# Tuning a minibinder against a Burkholderiales (2Fe-2S)-binding protein

The starting design is a 76-residue minibinder that lays two helices against a largely nonpolar surface of a (2Fe-2S)-binding protein from Burkholderiales.

Target sequence: MVPSLHGRCDADAAAQSADVAAEGLVAALRARDPQAGRAYWALRAWSRLVWQPTYASVFAVELAGGVLPLAGLGWDVDIDEADVTGFAIPAASFAATTSGSGRARAAEQLRTLSATLLVAVQANLPLHPKAARRQLADCVLAALLRVQPLTRQTDDDLHDIGADWLRLLGASGDSGYLAFDTAPGTTCLALDRGVCCLDDRRAGGDMCNTCPRLPRAERLRRLGAQDLRNSA

Starting design: GPNITVEEVEFIFPIVKFLAEVDDKKSPEILRRILRVLRKFEEVLEDKARREGLTPREERILRDARRLIREIERHL

Folding the sequences together gives this model.
Amino acid sequence: MVPSLHGRCDADAAAQSADVAAEGLVAALRARDPQAGRAYWALRAWSRLVWQPTYASVFAVELAGGVLPLAGLGWDVDIDEADVTGFAIPAASFAATTSGSGRARAAEQLRTLSATLLVAVQANLPLHPKAARRQLADCVLAALLRVQPLTRQTDDDLHDIGADWLRLLGASGDSGYLAFDTAPGTTCLALDRGVCCLDDRRAGGDMCNTCPRLPRAERLRRLGAQDLRNSA
Amino acid sequence: GPNITVEEVEFIFPIVKFLAEVDDKKSPEILRRILRVLRKFEEVLEDKARREGLTPREERILRDARRLIREIERHL
Repeated sequence: MVPSLHGRCDADAAAQSADVAAEGLVAALRARDPQAGRAYWALRAWSRLVWQPTYASVFAVELAGGVLPLAGLGWDVDIDEADVTGFAIPAASFAATTSGSGRARAAEQLRTLSATLLVAVQANLPLHPKAARRQLADCVLAALLRVQPLTRQTDDDLHDIGADWLRLLGASGDSGYLAFDTAPGTTCLALDRGVCCLDDRRAGGDMCNTCPRLPRAERLRRLGAQDLRNSA
Repeated sequence: GPNITVEEVEFIFPIVKFLAEVDDKKSPEILRRILRVLRKFEEVLEDKARREGLTPREERILRDARRLIREIERHL
């Protein structure tokens, strides 16, 4: 099942604030994966809260040149799956466009959002600020990869655009891209992640293909094998 | 390659729909960019429909994409 990215303009009071969502997610993750540990629960709660608004913001800038307001967001939390199914932007949050780069304004929104979410998760469990920042960096670069086919950006463009986003976020060097061969003479980009997702700590989990704890040769081997299966 | 898969359409479409529907001021340039993306989604899904048919979810996405395209064209 491919996870869906959902945003809405919300008049619905059912969406949960950052504090309520973080508390619920941490508790649900602990119940679902009790042996995975505090670091896993905190980092996974963080990623569940931050990734959809981040993808939406990157897509808005890179597809349309628009900037989404990220103040006062609500989250739709599925306690049984320990997951976020969507997020909501309050209708009142939309403001007149100001001058300046769309990336710069969106990055300011994301910095403020990430600071809010860090505090919300930290109220429940320790979460290292550097790990959270690196995961945000990974998320932004992942979003750029996902939207690349729709933007006509080349791989060289992605390196430059990714570096610009990370600089604006104060996260230069916290993530990157690496090239791997999909076929003779053909290369693609994948994340060179700045932080481990810790998925191998849950029952039935495994290191992702881009996990920084995997040796580089093994990451490249897994990425090549995955792409061949997808192409067949 | 430069083409997107149906799986990528299913992942991205909800946010493109959101961008198209949010009650904000959009310039004609922004609307044209959104329109170009929606037409690409329509093309990908119509191609799959001809080859093998669509799932119920894919049918809903195609229907929504066509509706959004018509709405944007009226504003341009």

The binder's first helix presents Phe11, Ile12, Ile15, Phe18 and Leu19 to a patch that includes target Leu5, Phe59 and Leu68. Its second helix rests against target Leu63, Ala64 and Leu150.

All structures and outcomes here come from computation, not experiment. Each variant is built on the best design so far, called the template, and compared with it.

## 1. F11M

What happens when Phe11, in the binder's first helix, becomes methionine? Predicted binding is much stronger. Met11 keeps the ring's contacts with target Val2, Leu5, Tyr55 and Arg146 but gives up Pro3, Trp51 and Phe59, while binder Leu19 now reaches that Phe59. A flexible side chain may let the helix settle more comfortably. This variant becomes the template.

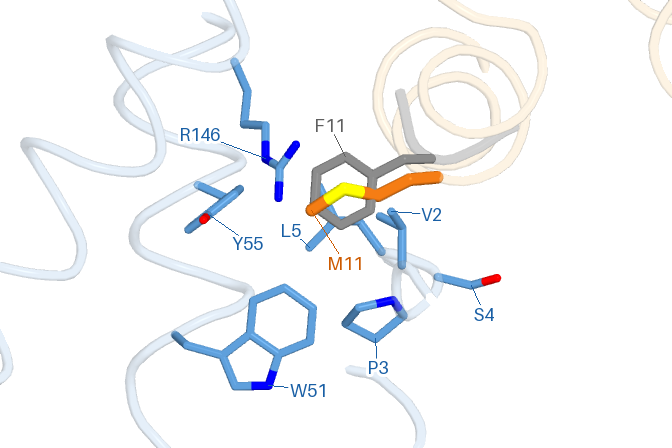
F11M, with the old side chain gray, the new one orange, and target residues including Val2, Leu5, Tyr55 and Arg146 blue. The close-ups each come from a single predicted structure, whose polar contacts are dashed; the text follows the consensus of the predictions, so the two can differ.

## 2. E10R

Does reversing the charge next door matter? The calculation strongly disfavors E10R. Neither side chain holds a steady contact with the target, so direct contacts do not explain this. Elsewhere, binder Arg36 comes close to target Arg152, hinting that charge repulsion may contribute.

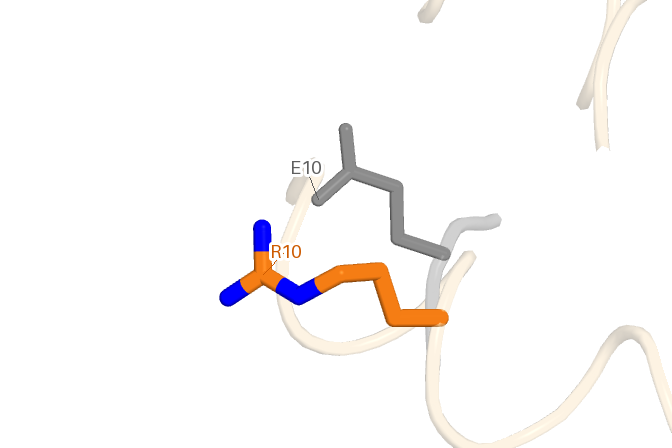
E10R, with no target residue near enough to be drawn.

## 3. I4F and M11S

How does a ring at binder loop position 4 combine with serine at position 11? The pair underperforms badly in silico. Phe4 touches target Leu150 as isoleucine did, but Ser11 retains only target Leu5, losing Val2, Tyr55 and Arg146. The binder shifts, and its Phe18 leaves target Gly7 and Arg8. Lost nonpolar bulk at position 11 is a plausible cause, though the substitutions are not tested separately.

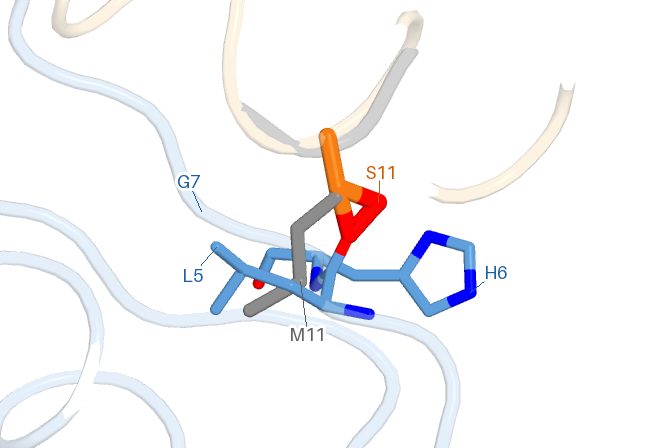
M11S near target Leu5, His6 and Gly7, with the old binder laid onto the new pose.

## 4. V37F

What if Val37, in the binder's second helix, grows into phenylalanine? This is expected to reduce affinity sharply. Both residues meet target Leu63 and Leu150, but with the ring present, binder Arg33 loses target Leu63, Ala64 and Gly65. The extra bulk probably props the helix away from the surface.

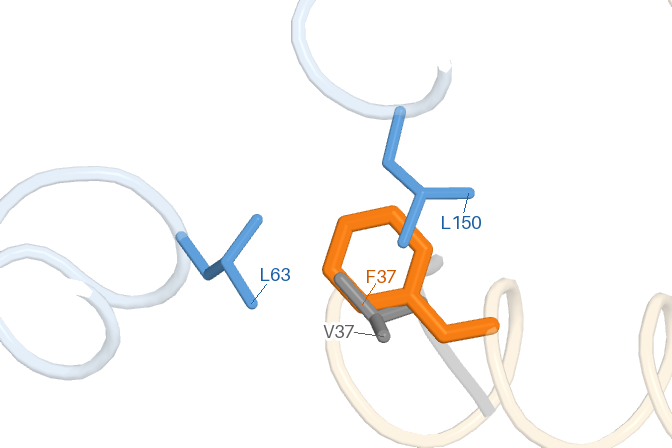
V37F beside target Leu63 and Leu150.

## 5. D23A

What comes of trimming Asp23, in the loop after the binder's first helix, to alanine? The variant is superior by the score. Position 23 still lies against target Phe94, but binder Val22 and Asp24 now form backbone-to-backbone hydrogen bonds with that residue, and Asp24 also meets target Ala95. Removing a carboxylate from beside an aromatic ring may let the backbones approach. D23A joins F11M in the template.

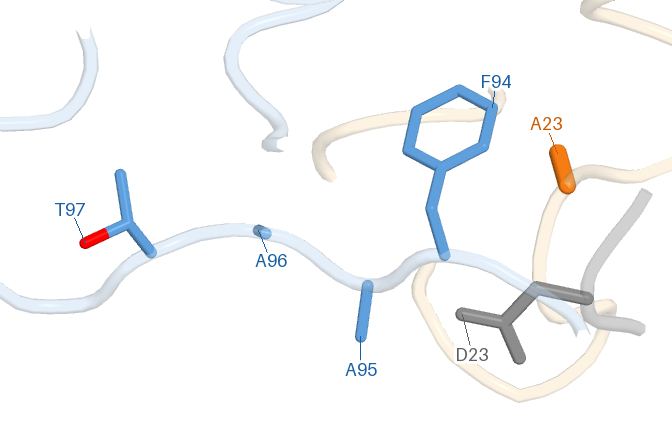
D23A alongside target Phe94, Ala95, Ala96 and Thr97.

## 6. I4L

Can the target tell isoleucine from leucine at binder position 4? Predicted binding is about the same. Leu4 keeps target Leu150 and lets go of Pro149, suggesting that this proline contact adds little. The template keeps Ile4.

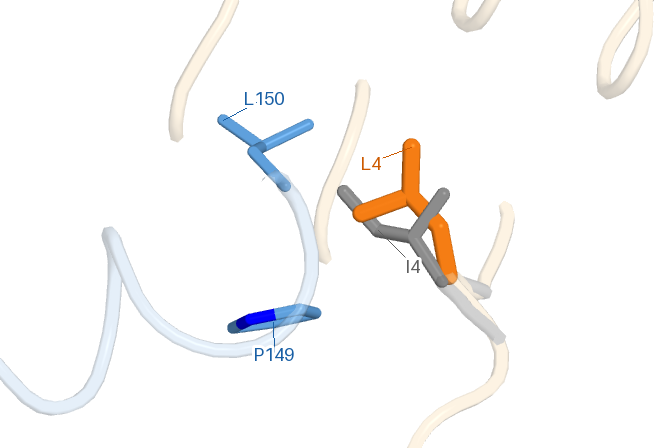
I4L next to target Pro149 and Leu150.

## 7. F18W

How does tryptophan fare in place of Phe18 on the binder's first helix? It is inferior by the score. Phenylalanine nestles among target Gly7, Arg8, Ala56, Leu68, Phe87 and Ile89. Tryptophan keeps all but Arg8 and adds a hydrogen bond to the Gly7 backbone. However, binder Val22 loses its contact with target Ile89 and its backbone bond to target Phe94. The larger ring seems to cost more nearby than its new bond repays.

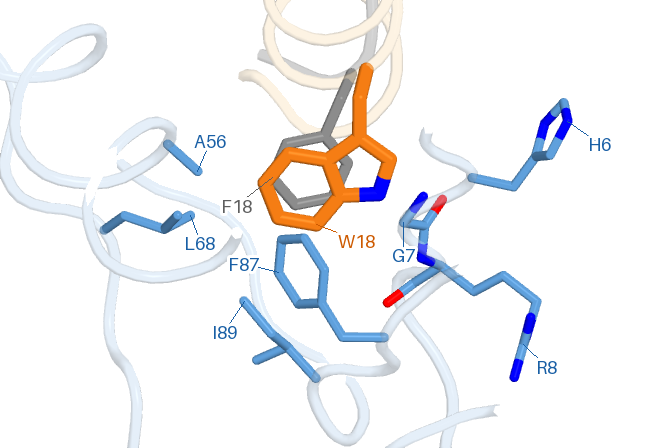
F18W among target Gly7, Arg8, Ala56, Leu68, Phe87 and Ile89.

## 8. I15S and F18Y

What about hydroxyl groups at positions 15 and 18 of that helix? Predicted binding is weaker. Ser15 keeps target Leu5 and Phe59 but loses Tyr55, and Tyr18 no longer reaches target Ala56, Phe87 or Ile89. Binder Val22 loses the same interactions as with F18W. Polar groups are costly to bury, which may explain the result, but either substitution could be responsible.

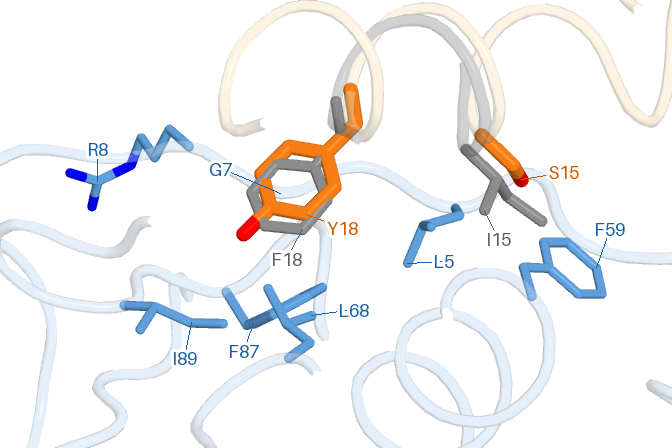
I15S and F18Y with target Leu5, Gly7, Phe59, Leu68, Phe87 and Ile89.

## 9. V37I

Does one extra carbon at binder position 37 make a difference? The calculation has no clear preference. Isoleucine touches target Leu63 and Leu150 just as valine does, so the site appears to accept modest growth, though not a phenyl ring. Val37 stays.

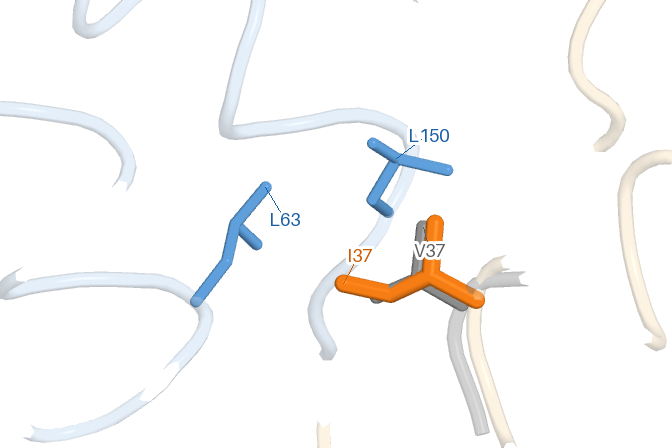
V37I near target Leu63 and Leu150.

## 10. M11F and I12S

Suppose phenylalanine returns to binder position 11 while its neighbor Ile12 becomes serine? The pair outperforms the template in silico. In the template, Met11 contacts only target Arg146, whereas Phe11 also reaches Val2 and Tyr55. Ser12 keeps target Phe59 but releases Arg146 and Leu150. Binder Glu8 gains a salt bridge to target Arg146 and a contact with Pro149, while binder Val37 leaves target Leu150.

Since methionine is much preferred by the calculation when Ile12 is present, the smaller neighbor may be making room for the ring, although neither substitution is isolated here. Both enter the template alongside D23A.

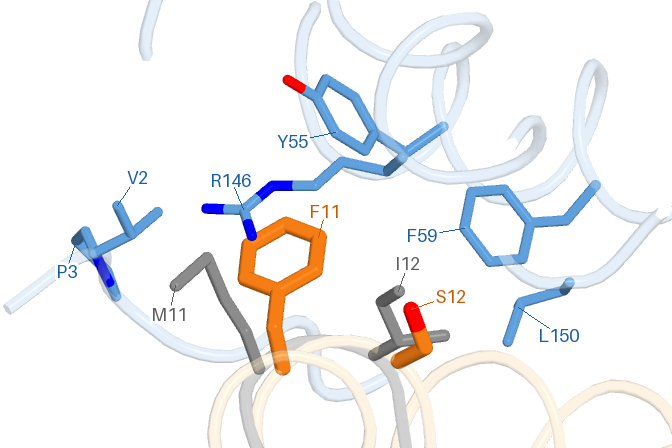
M11F and I12S with target Val2, Tyr55, Phe59, Arg146 and Leu150.

## 11. S12G and E21D

What follows from shortening both Ser12 and Glu21 on the binder's first helix? Expected affinity hardly moves. Gly12 only grazes target Phe59, and neither acid at position 21 has a lasting target contact. Binder Glu8 loses its salt bridge to target Arg146, which suggests that the bridge is dispensable. Neither substitution is kept.

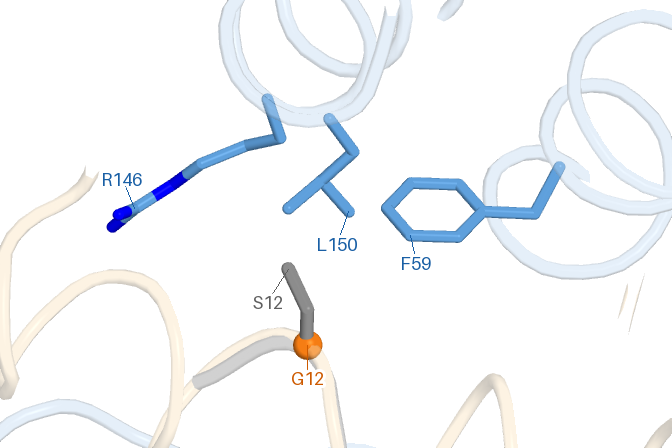
S12G near target Phe59, Arg146 and Leu150.

## 12. E29L

How does leucine compare with glutamate at position 29 of the second helix? The two are about level by the score. Binder Glu29 just brushes target Ala64 and Ala96, and leucine finds no steady partner, so its nonpolar surface apparently goes unused. The salt bridge from binder Glu8 again disappears without evident cost. The template is unchanged.

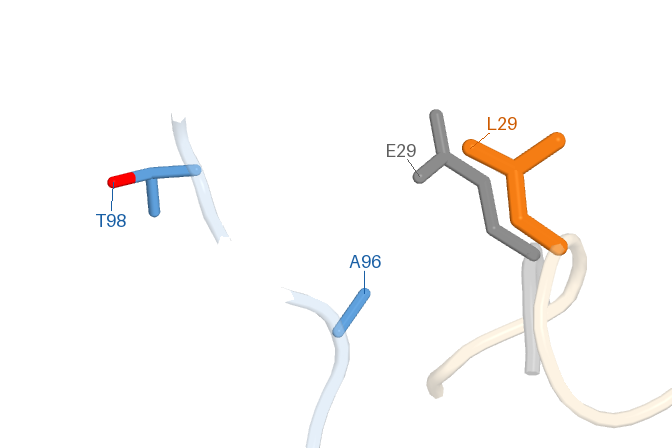
E29L with target Ala96 and Thr98.

## 13. I34F

What does an aromatic ring do at position 34 of the same helix? In silico, it performs much like isoleucine. Binder Phe34 keeps target Ala64 and adds Phe94, but binder Ala23 loses that same Phe94, and binder Arg33 leaves target Leu63. Gains and losses may cancel, and Ile34 remains.

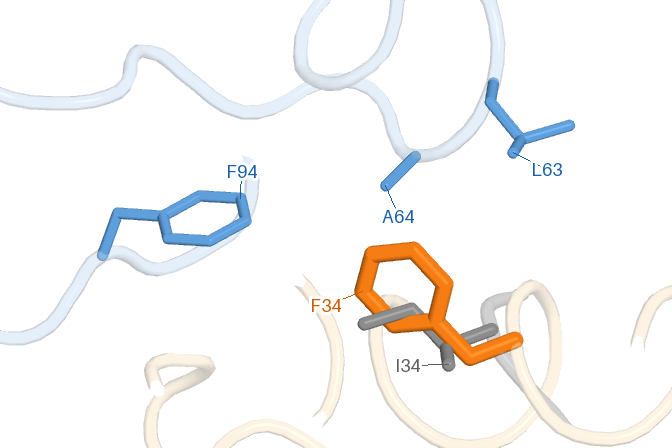
I34F beside target Leu63, Ala64 and Phe94.

## 14. R33K

Does it matter which basic residue occupies binder position 33? Predicted binding is essentially unchanged with lysine. Arginine leans on target Leu63 and Ala64, while lysine meets only Ala64. The guanidinium group seems to have no special role here, and the substitution is not adopted.

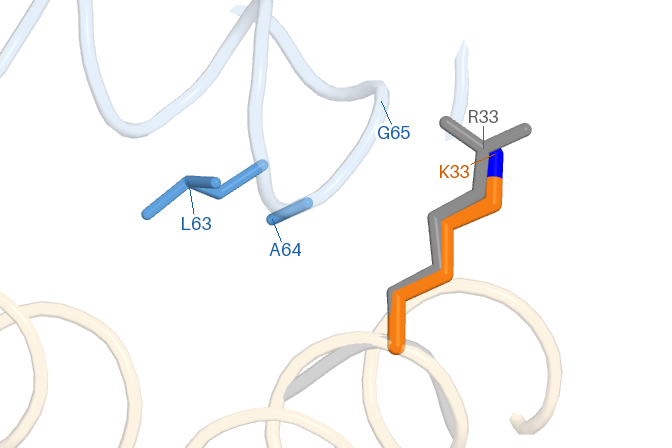
R33K near target Leu63, Ala64 and Gly65.

## 15. R33Y

And if that position takes an uncharged tyrosine? The calculation rates it about equal to the template. Tyr33 also keeps only target Ala64. Binder Ser27 and Val37 pick up target Ala95 and Leu63 respectively, while binder Ile34 loses target Ala64. A positive charge appears unnecessary here, but Arg33 stays.

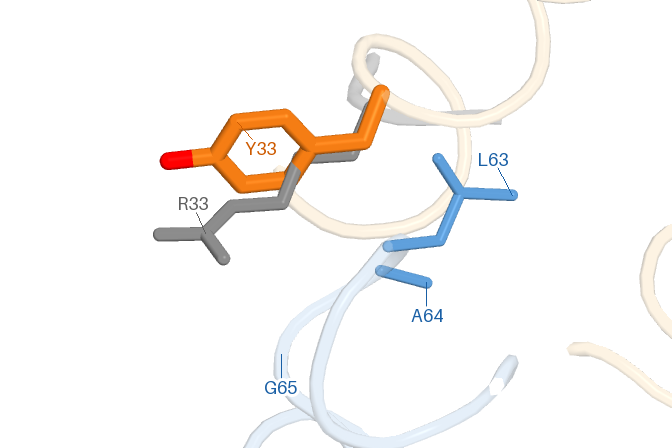
R33Y alongside target Leu63, Ala64 and Gly65.

## 16. S27E

What is the effect of an acid at position 27, in the loop between the binder's helices? Expected affinity stays roughly where it was. Serine skims target Ala95 and Ala96, and glutamate adds only a faint touch on target Phe94, while binder Ile30 loses target Ala64. The position probably lies too near the rim to matter much. Ser27 is retained.

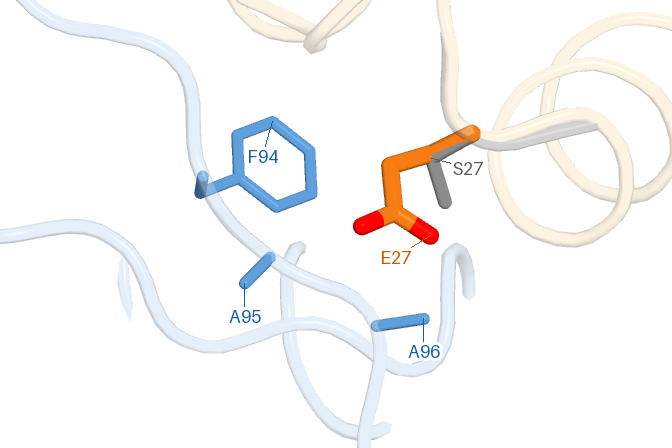
S27E near target Phe94, Ala95 and Ala96.

## 17. V22L

How does a longer side chain sit at the end of the binder's first helix? V22L roughly ties with the template in silico. Leucine keeps valine's contacts with target Ile89 and Phe94, adds Cys9 and Ser93, and makes a backbone hydrogen bond with Phe94. Binder Phe18 loses target Leu68, however, which may offset these additions. Val22 remains.

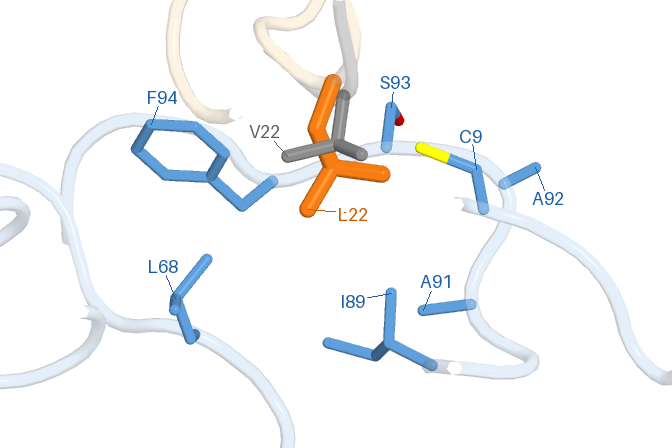
V22L among target Cys9, Leu68, Ile89, Ser93 and Phe94.

## What this target wants

The best design overall is variant 10: GPNITVEEVEFSFPIVKFLAEVADKKSPEILRRILRVLRKFEEVLEDKARREGLTPREERILRDARRLIREIERHL

It differs from the start by I12S and D23A, with position 11 back at phenylalanine. Its predicted binding is much stronger than the starting design's, and its interface is modelled with confidence.

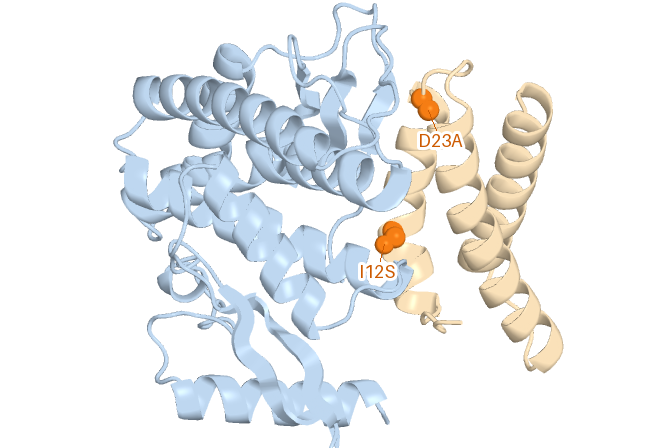
The whole final complex, with the target pale blue, the binder pale orange, and the side chains changed by I12S and D23A as orange spheres.

The predictions favor a nonpolar face on the binder's first helix. Position 18 suits phenylalanine, seated by target Leu68, Phe87 and Ile89, while binder Ile15 and Leu19 cover target Phe59. Position 11 appears to need a sizeable nonpolar side chain matched to its neighbor: methionine beside Ile12 or, better, phenylalanine beside a small residue.

Near target Phe94, the calculation prefers alanine to aspartate at binder position 23, with backbone hydrogen bonding close by, and accepts valine or leucine at 22. On the second helix, binder Ile30 and Phe41 supply further nonpolar contact, and position 37 suits valine or isoleucine. Positions 27, 29, 33 and 34 tolerate the substitutions tried.

The predictions argue against tryptophan at 18, phenylalanine at 37, arginine at 10, and the pairs that bring polar groups to 11 or to 15 and 18. An added contact or hydrogen bond is best judged together with what the neighboring residues lose.